Refining a nanobody against a scavenger receptor cysteine-rich protein

The target is the scavenger receptor cysteine-rich domain-containing group B-like protein from Otophysi.

Target sequence: MGVPKVKFMLNGKEKSVNEIFDALDETYGDKLPIGSRLKEFYDRKQMPGETIRSYAYDLQEKLSIIQSREPSRVPDPDGVLKEQLVLGLKDDSLRREMKMRVKAEKDLTFIQLMQEAIT

Starting nanobody, numbered sequentially along its chain: QVQLQESGGGLVQPGGSLRLSCSASGSTFGLALMGWYRQALGKQRELVANITFGGRTKYIDSVKGRFTISRDNAKNMVYLQMNSLKPEDTAVYFCNALNFFSGTTSKAIEYWGQGTQVTVSS

Modelled complex:
Amino acid sequence: MGVPKVKFMLNGKEKSVNEIFDALDETYGDKLPIGSRLKEFYDRKQMPGETIRSYAYDLQEKLSIIQSREPSRVPDPDGVLKEQLVLGLKDDSLRREMKMRVKAEKDLTFIQLMQEAIT
Amino acid sequence: QVQLQESGGGLVQPGGSLRLSCSASGSTFGLALMGWYRQALGKQRELVANITFGGRTKYIDSVKGRFTISRDNAKNMVYLQMNSLKPEDTAVYFCNALNFFSGTTSKAIEYWGQGTQVTVSS
């Protein structure tokens, strides 16, 4: 209930990730049909030499544009992100471990899962 | 809490070059997107360029081919190499970062530097 005691208004303003990435996508003039964006997201896998952070952040960027434009196509964004992250991990052993981790803890966030996968 | 500090601005003749730097400090793990914006006197702040953690870059049309954004993730630095500068590039340049915060994928915290003046005068 209490009002936050330390305000972030000076520099730490909260922003909608979906709106930011959608606006950037429009500014750069890079428009794709929603079906192509869905395929792009679900086909995304960790590339050779790519860090897990880079892979995870790219997934989030891609899904956020879809959510902004057609939110009904992504009813559980955090769940979809976690599932796709795990599915596309390059290392087989890590992928199996993270799959069990997600099953074991339903409150684990996408960002937390990414952090665990990196360690 | 993320702090951004720009440097490298100054006065330059048309056709000249400057390299802007931005140092990020504090809780920098979640800095998924960094970039540069600029604001000319009497104008709205406008995007110049962005770079993702993985190094994917985007530029507005007016600076393509002249400006290059880069980042050093180990040092938490972002750079803007500005070549072939024009009087129209005169502005205060601001470093910008989006930091993902714990507990949600739909919200981020946006941070700005104080700005560094770039003046291109003929």

All structures and binding changes described here are computed predictions rather than laboratory measurements.

1. What happens when the nanobody's Tyr59 changes to Glu in CDR2? Result: The replacement is predicted to strongly destabilize the complex, so the starting design remains the template, the best design so far. Tyr59 only grazes the target's Tyr28, yet the variant cannot be placed reliably on the target. So slight a contact does not explain the loss.

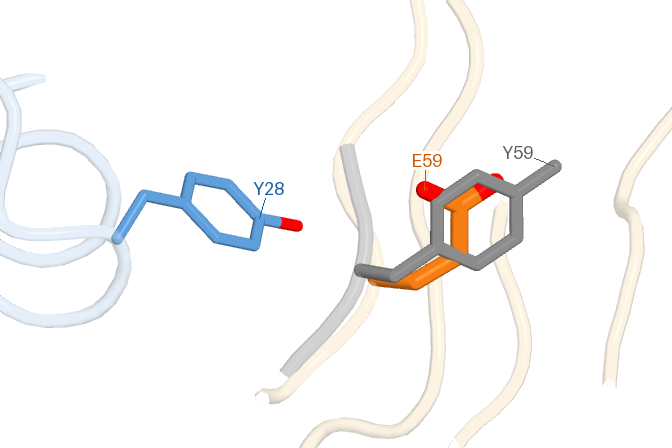
Tyr59 to Glu near target Tyr28, overlaid on the template's pose, with the old side chain gray, the new one orange and the target blue. Throughout, dashed lines are the polar contacts of just the one model drawn; only those that persist from model to model count as bonds in the text.

2. What about Lys58 to Val in CDR2 with Glu110 to Trp in CDR3? Result: This pair is predicted to be strongly deleterious. In the template, Lys58 and Glu110 form salt bridges with the target's Asp30 and Lys15, respectively. Removing both charges may be the cause, but the variant's position is too uncertain to show new contacts.

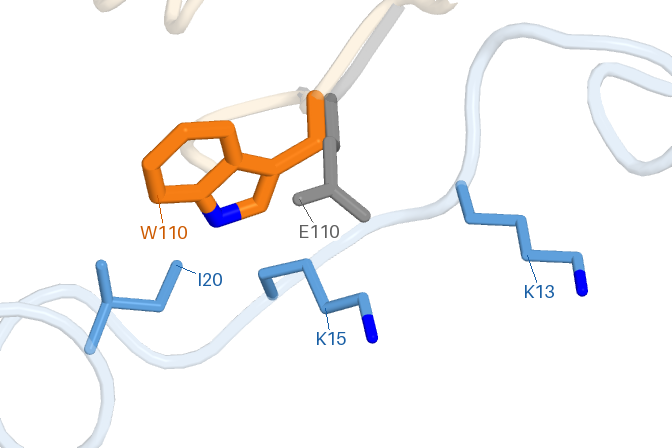
Glu110 to Trp, overlaid on the template's pose, with target Lys13, Lys15 and Ile20.

3. How do Tyr59 to Thr and Glu110 to Ser fare together? Result: They are predicted to destabilize the complex greatly. Again, no dependable binding arrangement emerges. Serine cannot keep the salt bridge to the target's Lys15, though variant 1 suggests that losing Tyr59 could be enough on its own.

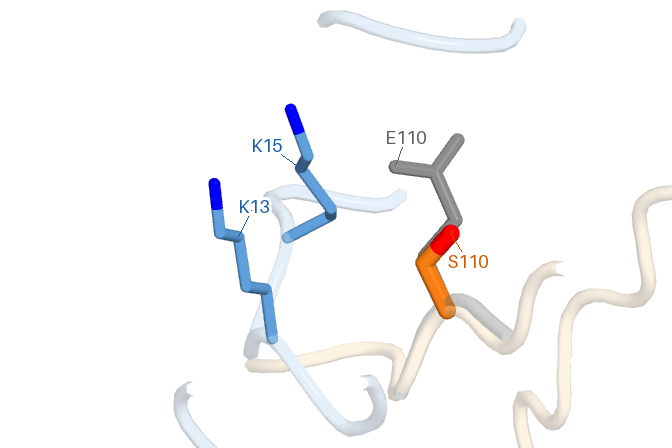
Glu110 to Ser, overlaid on the template's pose, with target Lys13 and Lys15.

4. What follows from Asn50 to Thr and Phe53 to His, both in CDR2? Result: The pair is predicted to be beneficial, and this variant becomes the template. Thr50 keeps the hydrogen bond to the target's Tyr28, adding a backbone hydrogen bond and close packing there. His53 lies against the target's Arg53 and Tyr57, as phenylalanine does, but also hydrogen-bonds to Arg53 and Ser54. A polar ring may suit this polar patch, although either replacement could account for the gain.

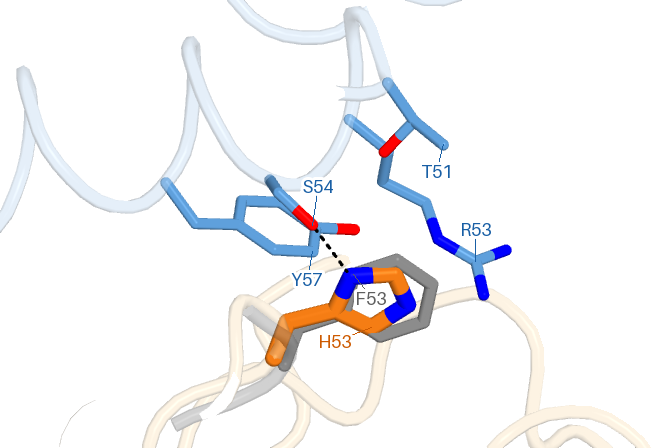
Phe53 to His among target Thr51, Arg53, Ser54 and Tyr57.

5. What does Phe29 to Glu do in CDR1? Result: It is predicted to stabilize the complex, and it joins Thr50 and His53 in the template. Phe29 rests against the target's Arg53 and makes a backbone hydrogen bond to it. Glu29 instead forms a salt bridge with that arginine, while touching and hydrogen-bonding to the target's Tyr57. The nanobody's Gly30 also gains a backbone hydrogen bond to Tyr57. Pairing opposite charges plausibly helps outweigh the contacts lost elsewhere.

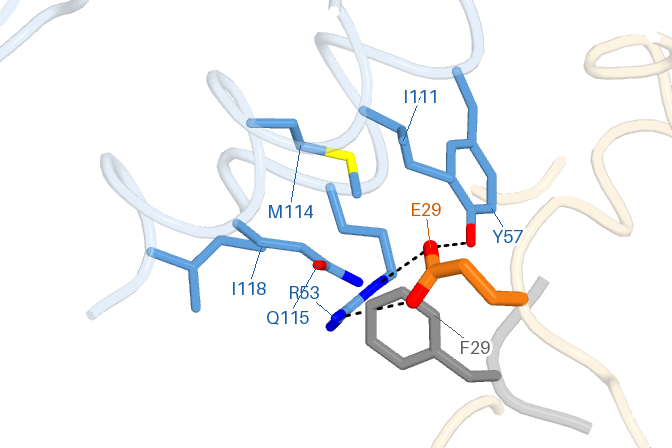
Phe29 to Glu with nearby target residues, including Arg53 and Tyr57.

6. How does CDR3 respond to Ala108 to Val and Ile109 to Tyr? Result: The variant is predicted to be deleterious, and the template stands. Val108 preserves the backbone pairing with the target's Lys15 and adds packing against it. Tyr109 still meets the target's Glu14 but loses isoleucine's contact with Gly12. Larger side chains may fit this stretch less comfortably.

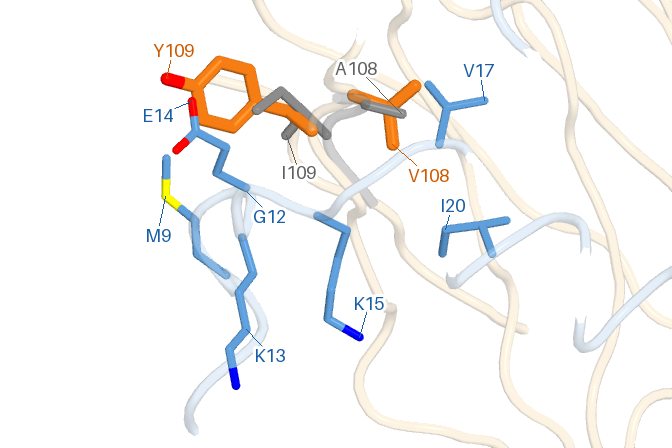
Ala108 to Val and Ile109 to Tyr beside target Gly12, Glu14 and Lys15.

7. What comes of Gly30 to Ser and Ala32 to Asn in CDR1? Result: Together they are predicted to destabilize the complex. Asn32 retains alanine's contact with the target's Tyr57, but Ser30 loses the backbone hydrogen bond to it. Next door, the nanobody's Glu29 gives up its salt bridge and its hold on Tyr57, which may explain the setback.

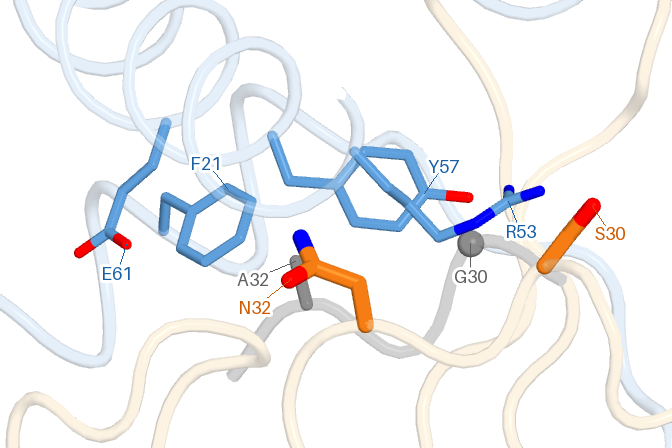
Gly30 to Ser and Ala32 to Asn with target Phe21, Arg53, Tyr57 and Glu61.

8. What is the effect of Ser106 to Asp in CDR3? Result: This replacement is predicted to be deleterious. The backbone hydrogen bond to the target's Val17 survives, but serine's contact with the target's Ser68 disappears. In CDR1, Glu29 also loses its links to the target's Arg53 and Tyr57, suggesting that the effect spreads beyond one loop.

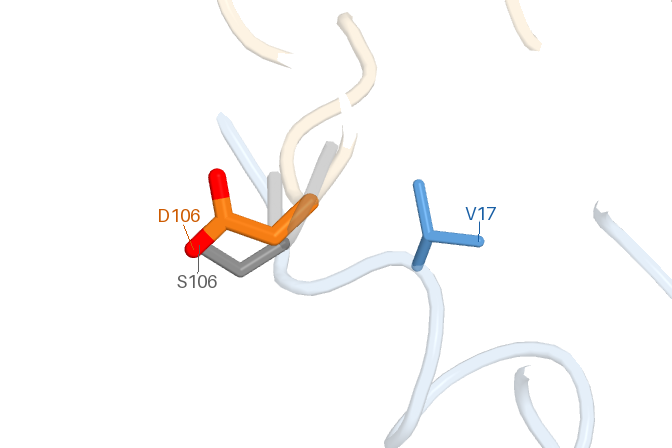
Ser106 to Asp beside target Val17, with the template overlaid on the variant's pose.

9. What happens with Arg56 to Glu in CDR2? Result: The charge reversal is predicted to strongly destabilize the complex. Arg56 forms a salt bridge with the target's Asp58, despite sitting near its positively charged Lys62. Glu56 finds no lasting partner, not even that lysine. The target's acidic Asp58 and Glu61 probably make this a poor place for another negative charge.

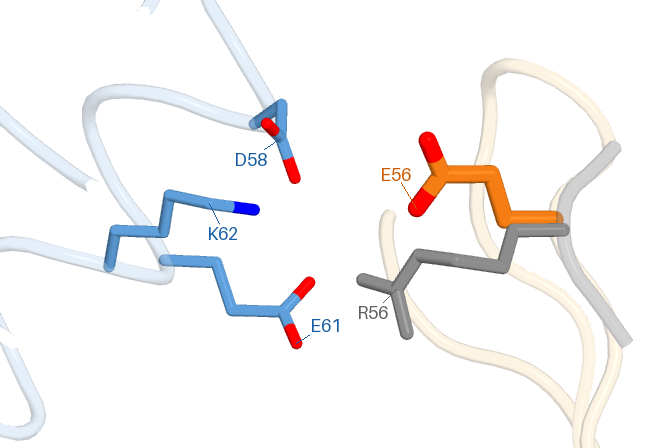
Arg56 to Glu with target Asp58, Glu61 and Lys62.

10. How about Gly54 to Thr in CDR2 with Thr105 to Ser in CDR3? Result: The combination is predicted to be highly deleterious. Position 54 only skims the target before and after, while position 105 trades contact with the target's Gln67 for a backbone hydrogen bond to Gln60. The cost may lie elsewhere: the nanobody's Glu29 lets go of the target's Tyr57, and His53 no longer rests against the target's Arg53.

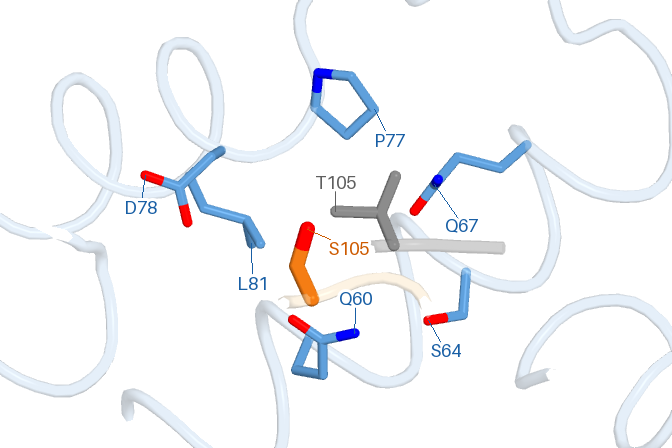
Thr105 to Ser with surrounding target residues, including Gln60 and Gln67.

11. What do Leu31 to Gln and Leu33 to Trp bring to CDR1? Result: They are predicted to destabilize the complex severely. Both leucines make only glancing contact with the target. Gln31 makes no consistent contact, while Trp33 settles against the target's Phe21, Leu24 and Glu61. However, the nanobody's Glu29 loses its salt bridge and hydrogen bond, perhaps because the loop adjusts to the new side chains.

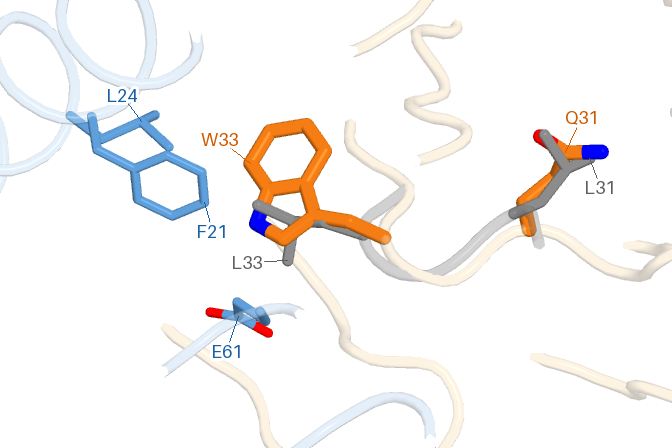
Leu31 to Gln and Leu33 to Trp with target Phe21, Leu24 and Glu61.

12. How does Thr105 to Leu fare in CDR3? Result: Leucine here is predicted to be strongly deleterious. Threonine leans on the target's Gln67, whereas leucine also reaches Gln60, Leu63, Ser64, Pro77 and Leu81. These local contacts do not explain the outcome. Rearranged bonding between CDR1 and the target's Tyr57 may contribute.

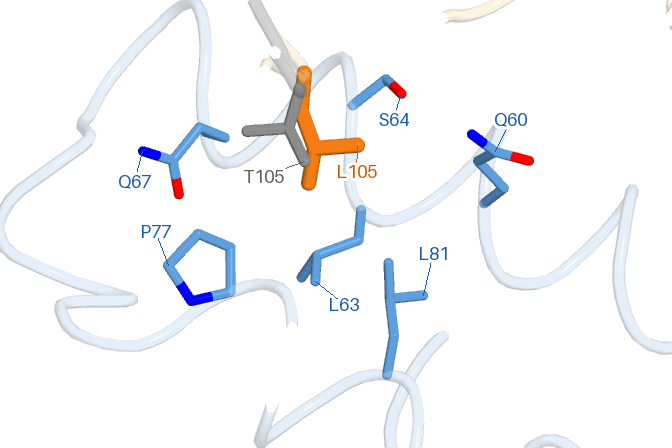
Thr105 to Leu among target Gln60, Leu63, Ser64, Gln67, Pro77 and Leu81.

13. What if His53 to Phe in CDR2 accompanies Phe100 to Leu in CDR3? Result: The two are predicted to greatly destabilize the complex. The restored Phe53 keeps its packing but lacks histidine's hydrogen bonds to the target's Ser54. Phe100 nestles against the target's Val17, Phe21 and Glu61, while the smaller leucine merely brushes Val17 and Gln60. Either loss could matter.

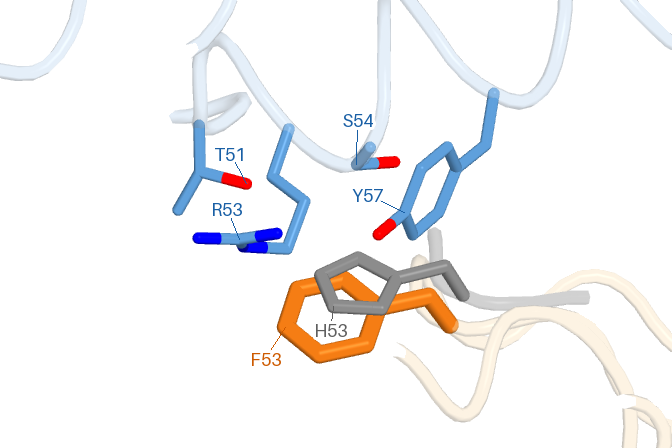
His53 to Phe among target Thr51, Arg53, Ser54 and Tyr57.

14. What follows from Glu29 to Ala in CDR1 and Lys107 to Ser in CDR3? Result: This variant is predicted to be highly deleterious. Ser107 keeps contact with the target's Glu14 and adds a hydrogen bond to it. Ala29, however, hardly reaches the target's Arg53 and Tyr57, and the nanobody shifts position. Losing glutamate's interactions is a likely contributor.

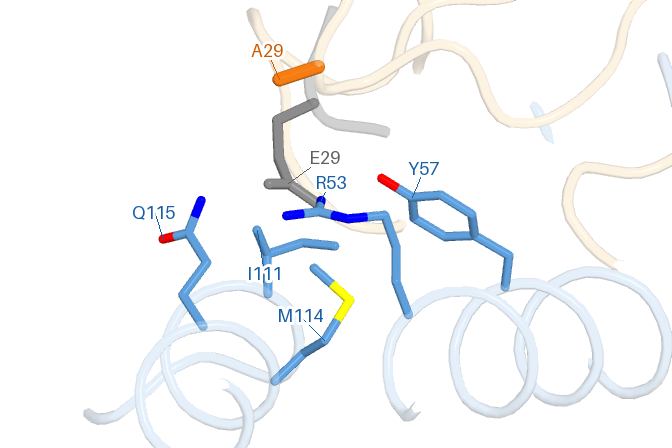
Glu29 to Ala with nearby target residues, including Arg53 and Tyr57.

15. How do Glu29 to Gln in CDR1 and Leu98 to Phe in CDR3 compare with the template? Result: They are predicted to destabilize the complex. Position 98 sits against the target's Ile20 with either side chain. Glutamine resembles glutamate in shape but lacks its charge, and it only grazes the target's Arg53 and Tyr57. This fits a role for the charge, though the paired replacement prevents a firm conclusion.

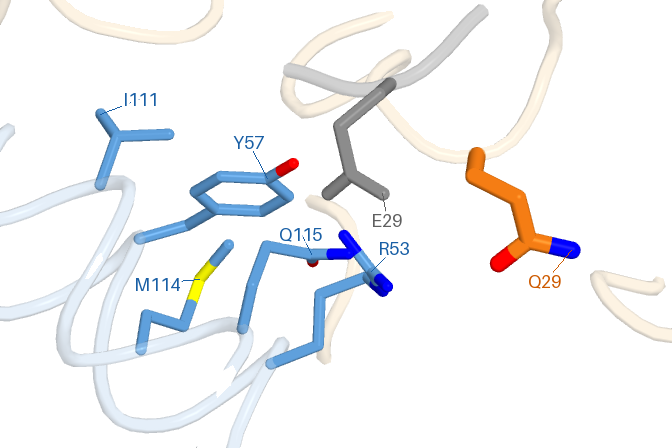
Glu29 to Gln with nearby target residues, including Arg53 and Tyr57.

The best design is variant 5, which combines Phe29 to Glu, Asn50 to Thr and Phe53 to His. Together these are predicted to stabilize the complex greatly relative to the start, with a confidently modelled interface.

Final nanobody: QVQLQESGGGLVQPGGSLRLSCSASGSTEGLALMGWYRQALGKQRELVATITHGGRTKYIDSVKGRFTISRDNAKNMVYLQMNSLKPEDTAVYFCNALNFFSGTTSKAIEYWGQGTQVTVSS

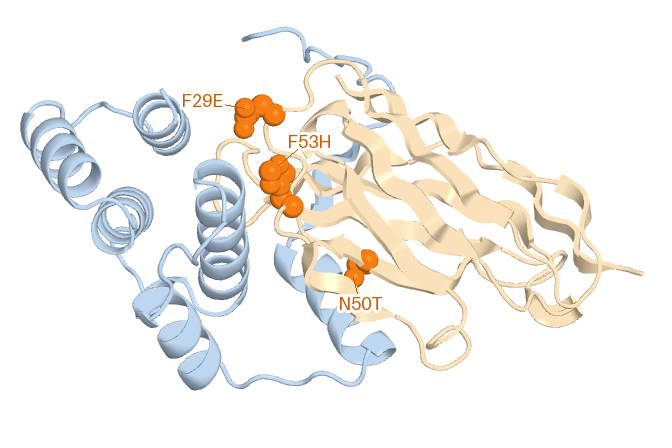
The final complex, with the target pale blue, the nanobody pale orange and the side chains of Glu29, Thr50 and His53 as orange spheres.

For this target, the predictions favor matched charges along the helix bearing Arg53, Tyr57 and Asp58. The nanobody supplies an acidic Glu29 opposite the arginine and a basic Arg56 opposite the aspartate, and single replacements support both choices. Small Gly30 and Ala32 are favored beside the target's Tyr57. Polar Thr50 and His53, introduced only as a pair, hydrogen-bond to the target's Tyr28 and Ser54.

In CDR3, the modelled interface relies on backbone hydrogen bonds from Ser106, Ala108 and Glu110 to the target's Val17, Lys15 and Lys13. The nanobody's Leu47, Leu98, Phe100 and Phe101 provide hydrophobic packing, and its Lys58 and Glu110 add salt bridges, though their individual contributions are untested.

The predictions also favor keeping Tyr59 and Thr105, and avoiding acidic side chains at nanobody positions 56, 59 and 106. Extra bulk deserves caution: variants with Trp33 or Leu105 gain local packing yet fare much worse, and both disturb the way CDR1 meets the target's Tyr57.